Mutating a nanobody against YoeB

The target is the bacterial putative mRNA interferase YoeB: MNYTWEITNEAQLHFDFWSNSNNKSILRKIEKLVKEIDNSPRIGIGKPELLKRDLSGYWSRRINSEHRFVYHINDKDMIITIVSLRFHY

The starting nanobody, numbered sequentially along its chain: QVQLVESGGGLVRTGGSLRLSCAASGSYVSIFEAKWYRQAPGLQREWIATIDIQGRTYYASSVEGRFTGSRENEETVYLYLNNLEPEDTAVYYCEVKLYFRSESYWGQGTQVTVSS

Predicted complex (target, then binder):
């Protein structure tokens, strides 16, 4: 049971921001979240939360107090899409 | 810039062993998934091993039991080649996918030559 991972253009820009600022703490946390989500997409570290309103159907994990890892799970096609890696809603 | 360097090839006798290395370097690099391939003269490139995001390893039947893939750290993976046979003579390549990058990255290859 292996998910294919995709990333939106916006989330790619957020990753590039962290990479260019050389913020290794944030980058390592994002990797840890990816590994956790890949293993169990709805439970685990980072206080997984199902979002509502405009982001209904999307999941969130805490990167830190300011930033969230927002993702979508498509179980039919086994795809996880990273939607945002900065700020929170 | 991302660079990927394979190393560890060489000439060994039948039954010998080698350790191949695949190392990524750059601003921020972290290997999401690594695959090993080989290409013998006159043949198509052949997948031989995968090391996935969780560190699980998968092998082609032609090498299972003899070759072992492992992750050293976020930037480096190994392929241990044991009980080598002349038929294992090939250029060995690694392909990596890095976290949050859409492209695959390939090394230049490392030659493995197994003599009788």

All structures and outcomes here are computed, and none has been tested by experiment.

1. The first variant is Tyr28Phe + Ser30Thr + Tyr58Arg. In the binder's CDR1 loop, Tyr28 rests against target Phe15 and Leu27, and both it and Ser30 hydrogen-bond to target Glu31. Tyr58, in CDR2, grazes target Asn2. The result is a large predicted loss, so the starting design remains the incumbent. Phe28 loses the Glu31 bond, Thr30 keeps its own, and binder Ile53 slips off target Lys35. The blame cannot be assigned to any one mutation.

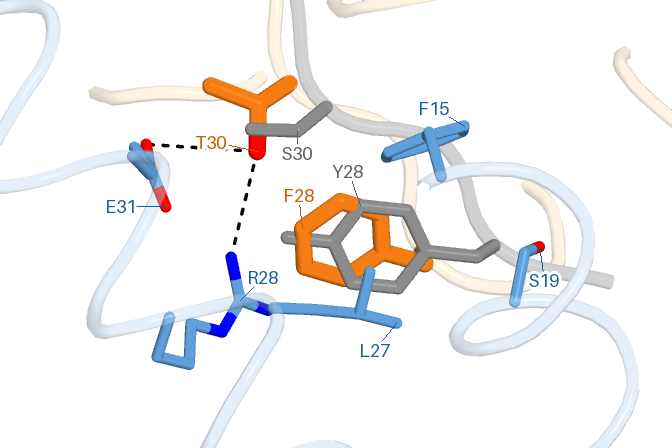
Tyr28Phe and Ser30Thr, with old side chains gray and new ones orange, beside target Phe15, Leu27 and Glu31 in blue. The close-ups each come from a single predicted structure, whose polar contacts are dashed; a bond that most other predictions lack is treated as absent in the text.

2. Phe100Gln changes a CDR3 residue whose ring sits among target Ile7, Phe15, Ile30 and Ile82, and whose backbone hydrogen-bonds to target Gln12. The variant ranks far lower and is dropped. It has no reliable placement on the target, probably because a polar amide is a poor substitute for a ring in such hydrophobic surroundings.

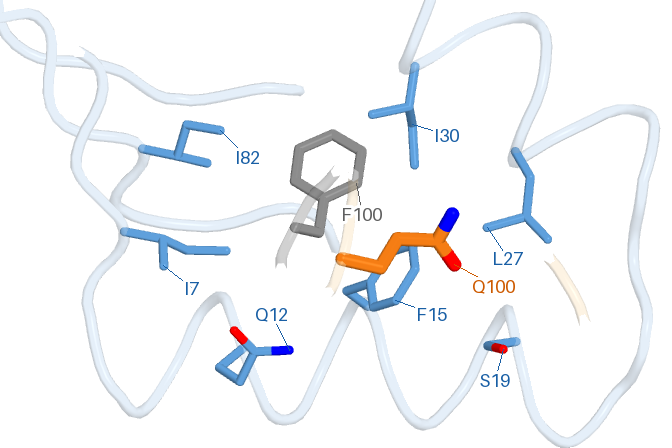
Phe100Gln, overlaid on the incumbent's pose, with target Ile7, Phe15, Ile30 and Ile82.

3. Ile53Leu alters a CDR2 side chain lying along the target helix at Val34, Lys35 and Asp38. It is expected to enhance affinity and becomes the incumbent. Leu53 touches only Asp38 in this model, so the contacts do not explain the gain.

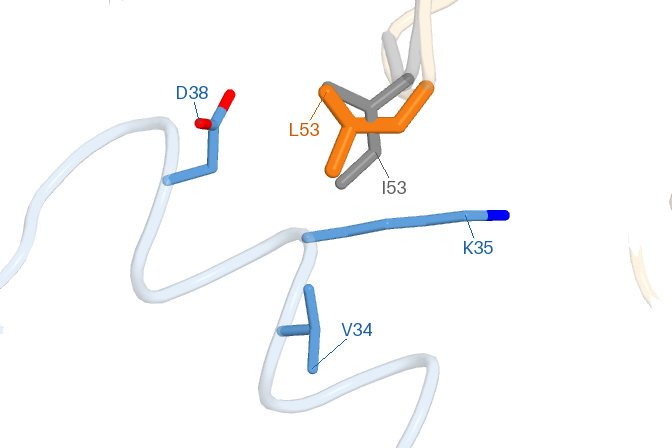
Ile53Leu beside target Val34, Lys35 and Asp38.

4. Glu33Ala removes a CDR1 carboxylate that has no consistent contact with the target. Predicted binding is essentially unchanged, and the mutation is not kept. Alanine makes no lasting contact either, which suggests that this side chain contributes little.

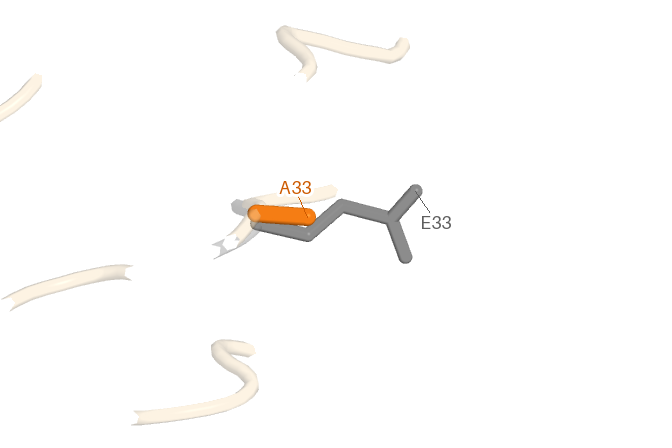
Glu33Ala, with no target residue near enough to draw.

5. Tyr28Trp + Phe32Leu + Leu53Trp changes three packing residues. In the incumbent, Tyr28 lies against target Leu27, Arg28 and Glu31, hydrogen-bonding to the latter two, while Phe32 meets target Trp5 and Leu53 meets target Asp38. The calculation strongly disfavors the variant, which is discarded. No dependable complex emerges. The tryptophans may be too bulky, or the ring against Trp5 may be missed.

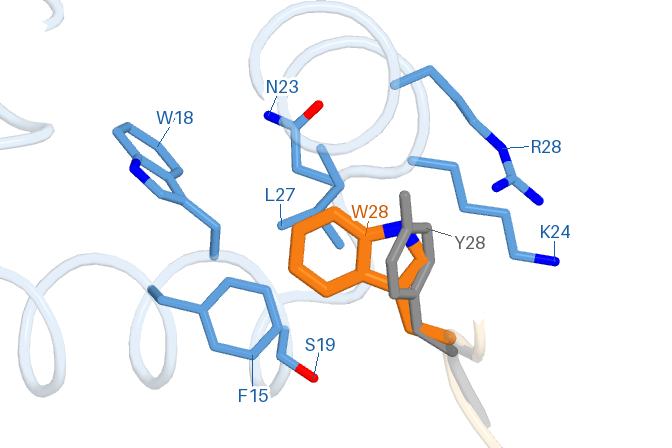
Tyr28Trp, superimposed on the incumbent's pose, near target Phe15, Leu27 and Arg28.

6. Next comes Glu33Ala + Gln54Asn + Tyr58Lys. Glu33 has no regular partner, Gln54 in CDR2 hydrogen-bonds to target Asp38 and the Lys35 backbone, and Tyr58 now bonds to target Asn2. This is a predicted gain, and all three mutations are carried forward. The shorter Asn54 gives up Asp38 but keeps the backbone bond and lies against Lys35. Binder Lys58 and Arg56 no longer bond to Asn2, while binder Phe32, Asp52 and, faintly, Ala33 reach target Met1. Since Glu33Ala alone made no difference, the gain probably involves the CDR2 mutations, perhaps through a resettling of that loop.

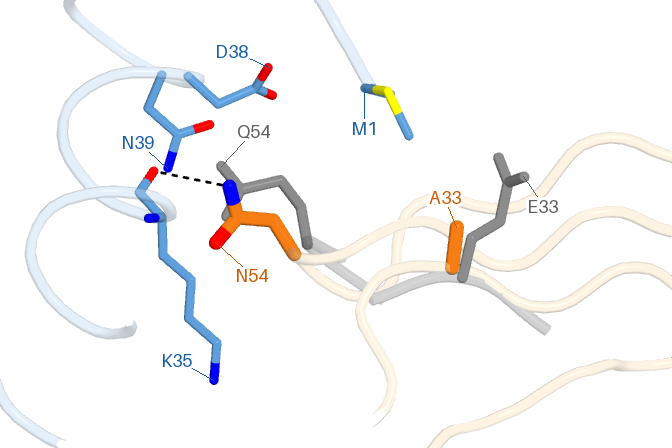
Gln54Asn and Glu33Ala with target Met1, Lys35, Asp38 and Asn39.

7. Tyr28Phe, now alone, removes the hydroxyl from a ring that touches target Lys24 and Leu27 and hydrogen-bonds to Glu31. The variant ranks about level with the incumbent, so tyrosine stays. Phe28 loses the bond but leans on target Leu27 and Arg28. The hydroxyl therefore looks dispensable here, and its loss alone is unlikely to explain variant 1, although the background differs.

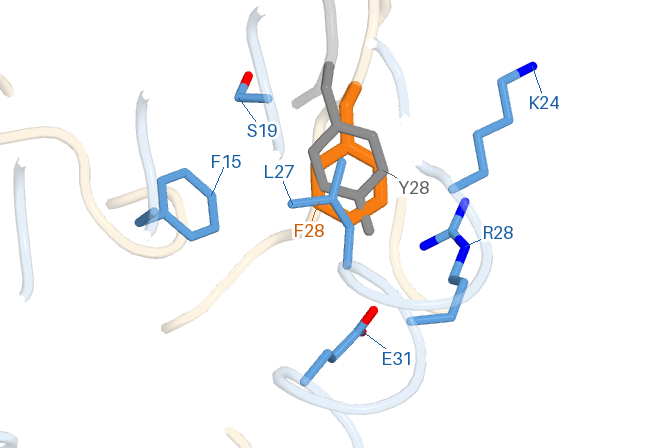
Tyr28Phe among target Lys24, Leu27, Arg28 and Glu31.

8. Leu53Ile restores the starting residue where leucine now contacts target Met1, Val34, Lys35 and Asp38. Predicted binding is weaker, and leucine is retained. Ile53 keeps only Asp38, and binder Phe32 and Asp52 lose Met1, though Asn54 picks up target Asp38 and Asn39. Leucine has now outranked its isomer in two backgrounds, which points to shape: branching next to the backbone may suit this site less well.

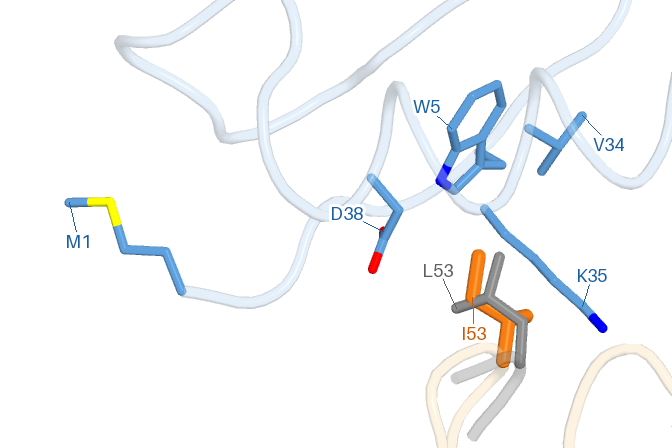
Leu53Ile with target Met1, Val34, Lys35 and Asp38.

9. Val29Ser puts a small polar residue at a CDR1 position with no stable target contact. The variant ranks higher and takes over as incumbent. Ser29 also lacks a partner, but binder Tyr28 and Arg101 both gain target Ser19, and Phe100 trades target Ile30 for Val34. The effect is presumably indirect, through the way the loops sit.

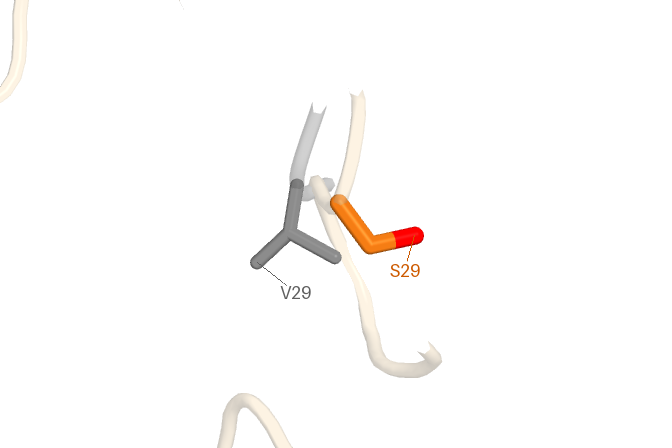
Val29Ser, with no target residue within drawing range.

10. Ser30Pro + Arg56Leu + Phe100Tyr involves all three loops. Ser30 hydrogen-bonds to target Arg28 and Glu31. Arg56 touches target Met1, forms a salt bridge with Asp38 and bonds to Asn39, while Phe100 nestles among target Ile7, Phe15, Val34 and Ile82. The combination is expected to reduce affinity sharply and is set aside. Its position on the target is uncertain. A constrained backbone, a lost charge pair and a hydroxyl in a nonpolar site are all plausible causes.

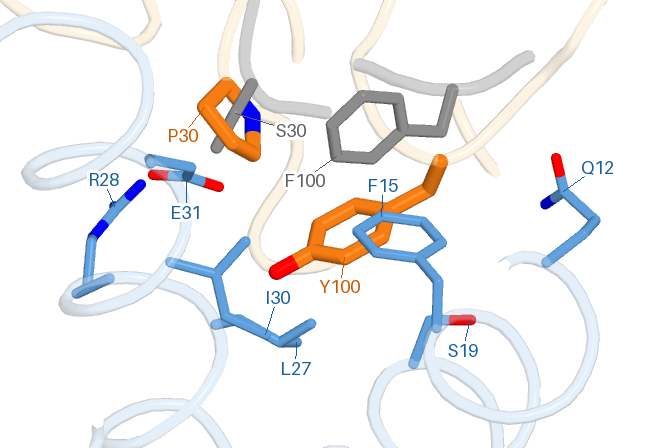
Phe100Tyr and Ser30Pro, laid onto the incumbent's pose, near target Phe15, Arg28, Ile30 and Glu31.

11. Ser30Gly + Asn54Gly + Phe100Trp removes the serine bonded to target Arg28 and Glu31 and the asparagine at target Lys35, and enlarges the ring in the hydrophobic patch. Predicted binding is much weaker, so the incumbent stands. With no trustworthy pose, the cause can only be guessed: tryptophan may overfill the patch, or the glycines may loosen their loops.

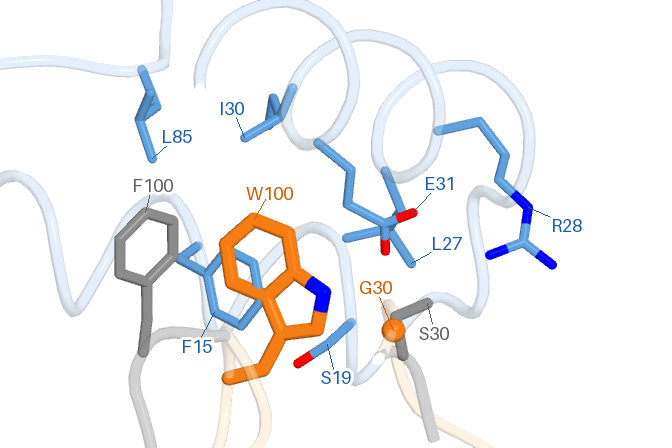
Phe100Trp and Ser30Gly, overlaid on the incumbent's pose, with target Phe15, Arg28, Ile30 and Glu31.

12. Leu53Tyr places an aromatic ring where leucine lies against target Val34, Lys35 and Asp38. It is disfavored by the calculation and is not adopted. Tyr53 keeps those contacts, adds target Trp5, and hydrogen-bonds to Trp5 and Asp38. Meanwhile, binder Asn54 exchanges its bond to the Lys35 backbone for one to Asp38. The larger ring may be displacing its neighbor, so extra contacts need not mean a better fit.

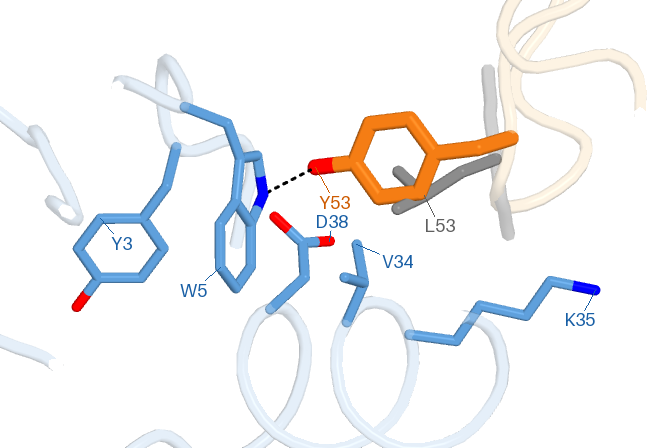
Leu53Tyr beside target Trp5, Val34, Lys35 and Asp38.

13. Ser29Thr + Ala33Glu + Thr57Val changes three residues, none in persistent contact with the target. The ranking hardly moves, and none is kept. Glu33 reaches target Met1, while Thr29 and Val57 remain unengaged. These peripheral positions seem to tolerate the changes, although opposing effects could cancel.

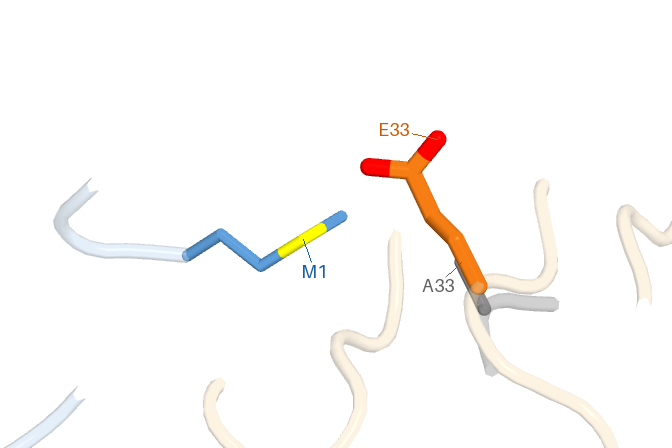
Ala33Glu next to target Met1.

14. Ser30Gly, by itself, removes the side chain at a position that hydrogen-bonds to target Arg28 and Glu31. There is no clear predicted gain or loss, and serine remains. Gly30 only brushes those residues, so the bonds appear to add little, perhaps because water can replace them. Suspicion for variant 11 thus shifts toward Asn54Gly and Phe100Trp.

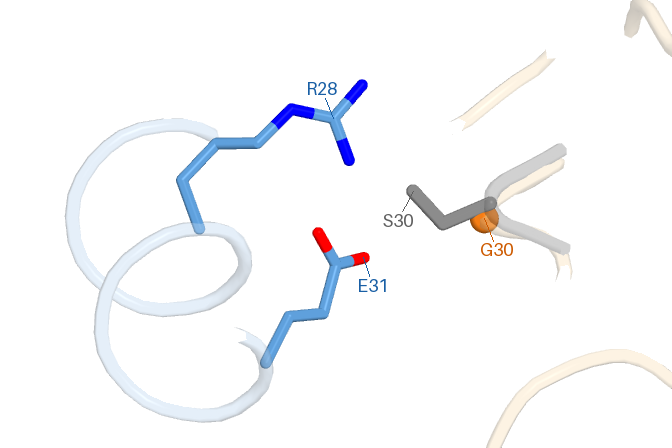
Ser30Gly facing target Arg28 and Glu31.

15. Asn54Phe + Arg56Asn + Phe100Ser replaces the amide at target Lys35, the arginine paired with target Asp38, and the ring in the hydrophobic patch. The variant ranks far below the incumbent and goes no further. The calculation cannot settle on a binding arrangement. Serine would probably leave the patch unfilled, but the CDR2 mutations could also contribute.

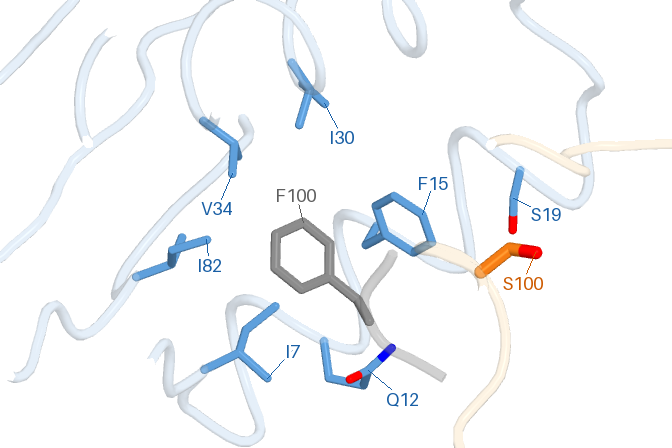
Phe100Ser, superimposed on the incumbent's pose, among target Ile7, Phe15, Val34 and Ile82.

16. Phe32Met + Phe100Ile + Arg101Lys changes the rings against target Trp5 and the hydrophobic patch, along with a CDR3 arginine that pairs with target Asp16 and hydrogen-bonds to Ser19. A large predicted loss leaves the incumbent in place. Met32 touches target Met1 instead of Trp5. Ile100 reaches only target Phe15 and Ile30 and loses the backbone bond to Gln12, while Lys101 keeps Asp16 but not Ser19. Binder Asn54 also loses its bond to Lys35. Poorer filling of the patch is a likely contributor, though it is not isolated here.

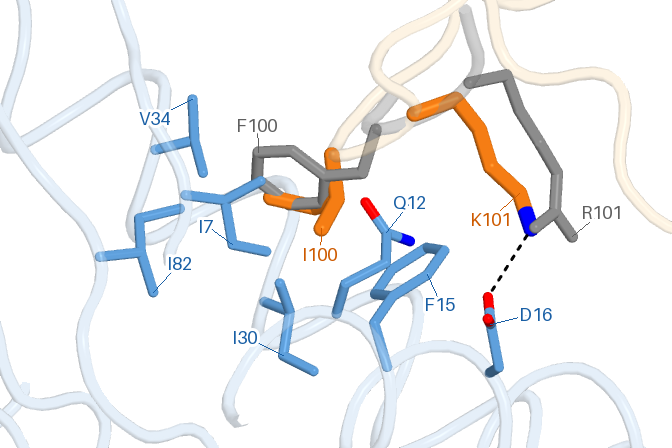
Phe100Ile and Arg101Lys with target Gln12, Phe15, Asp16 and Ile30.

The best design carries Val29Ser + Glu33Ala + Ile53Leu + Gln54Asn + Tyr58Lys, ranks far above the start and has a confidently predicted interface: QVQLVESGGGLVRTGGSLRLSCAASGSYSSIFAAKWYRQAPGLQREWIATIDLNGRTKYASSVEGRFTGSRENEETVYLYLNNLEPEDTAVYYCEVKLYFRSESYWGQGTQVTVSS

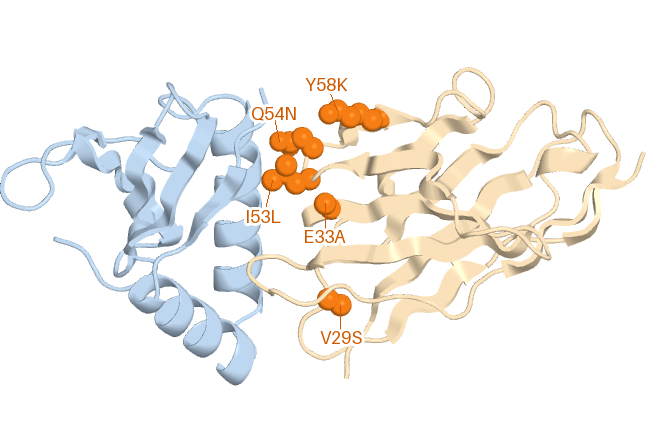
The final complex, with the target pale blue, the binder pale orange and side chains that differ from the start as orange spheres.

The predictions favor a binder that fills the target's Ile7, Phe15, Val34 and Ile82 patch with phenylalanine at position 100. Every variant that replaces it ranks far lower, although only glutamine is tried alone. Around it, binder Tyr99 covers target Phe15, Glu31 and Val34, Phe32 meets target Trp5, and position 28 lays a ring, either tyrosine or phenylalanine, against target Leu27.

Along the target helix from Val34 to Asp38, the calculation prefers leucine at binder position 53, beside an Asn54 that bonds to the Lys35 backbone. It also prefers serine to valine at binder position 29, without any direct contact. Charge pairs complete the modelled interface: binder Arg56 and Arg101 meet target Asp38 and Asp16, and framework Glu74 and Glu75 meet target Lys35 and Arg28, though no variant isolates their value.

The predictions argue against a polar replacement for Phe100, against isoleucine or tyrosine at position 53, and against judging a design by its hydrogen bonds alone, since those of binder Tyr28 or Ser30 can each be removed with little computed effect.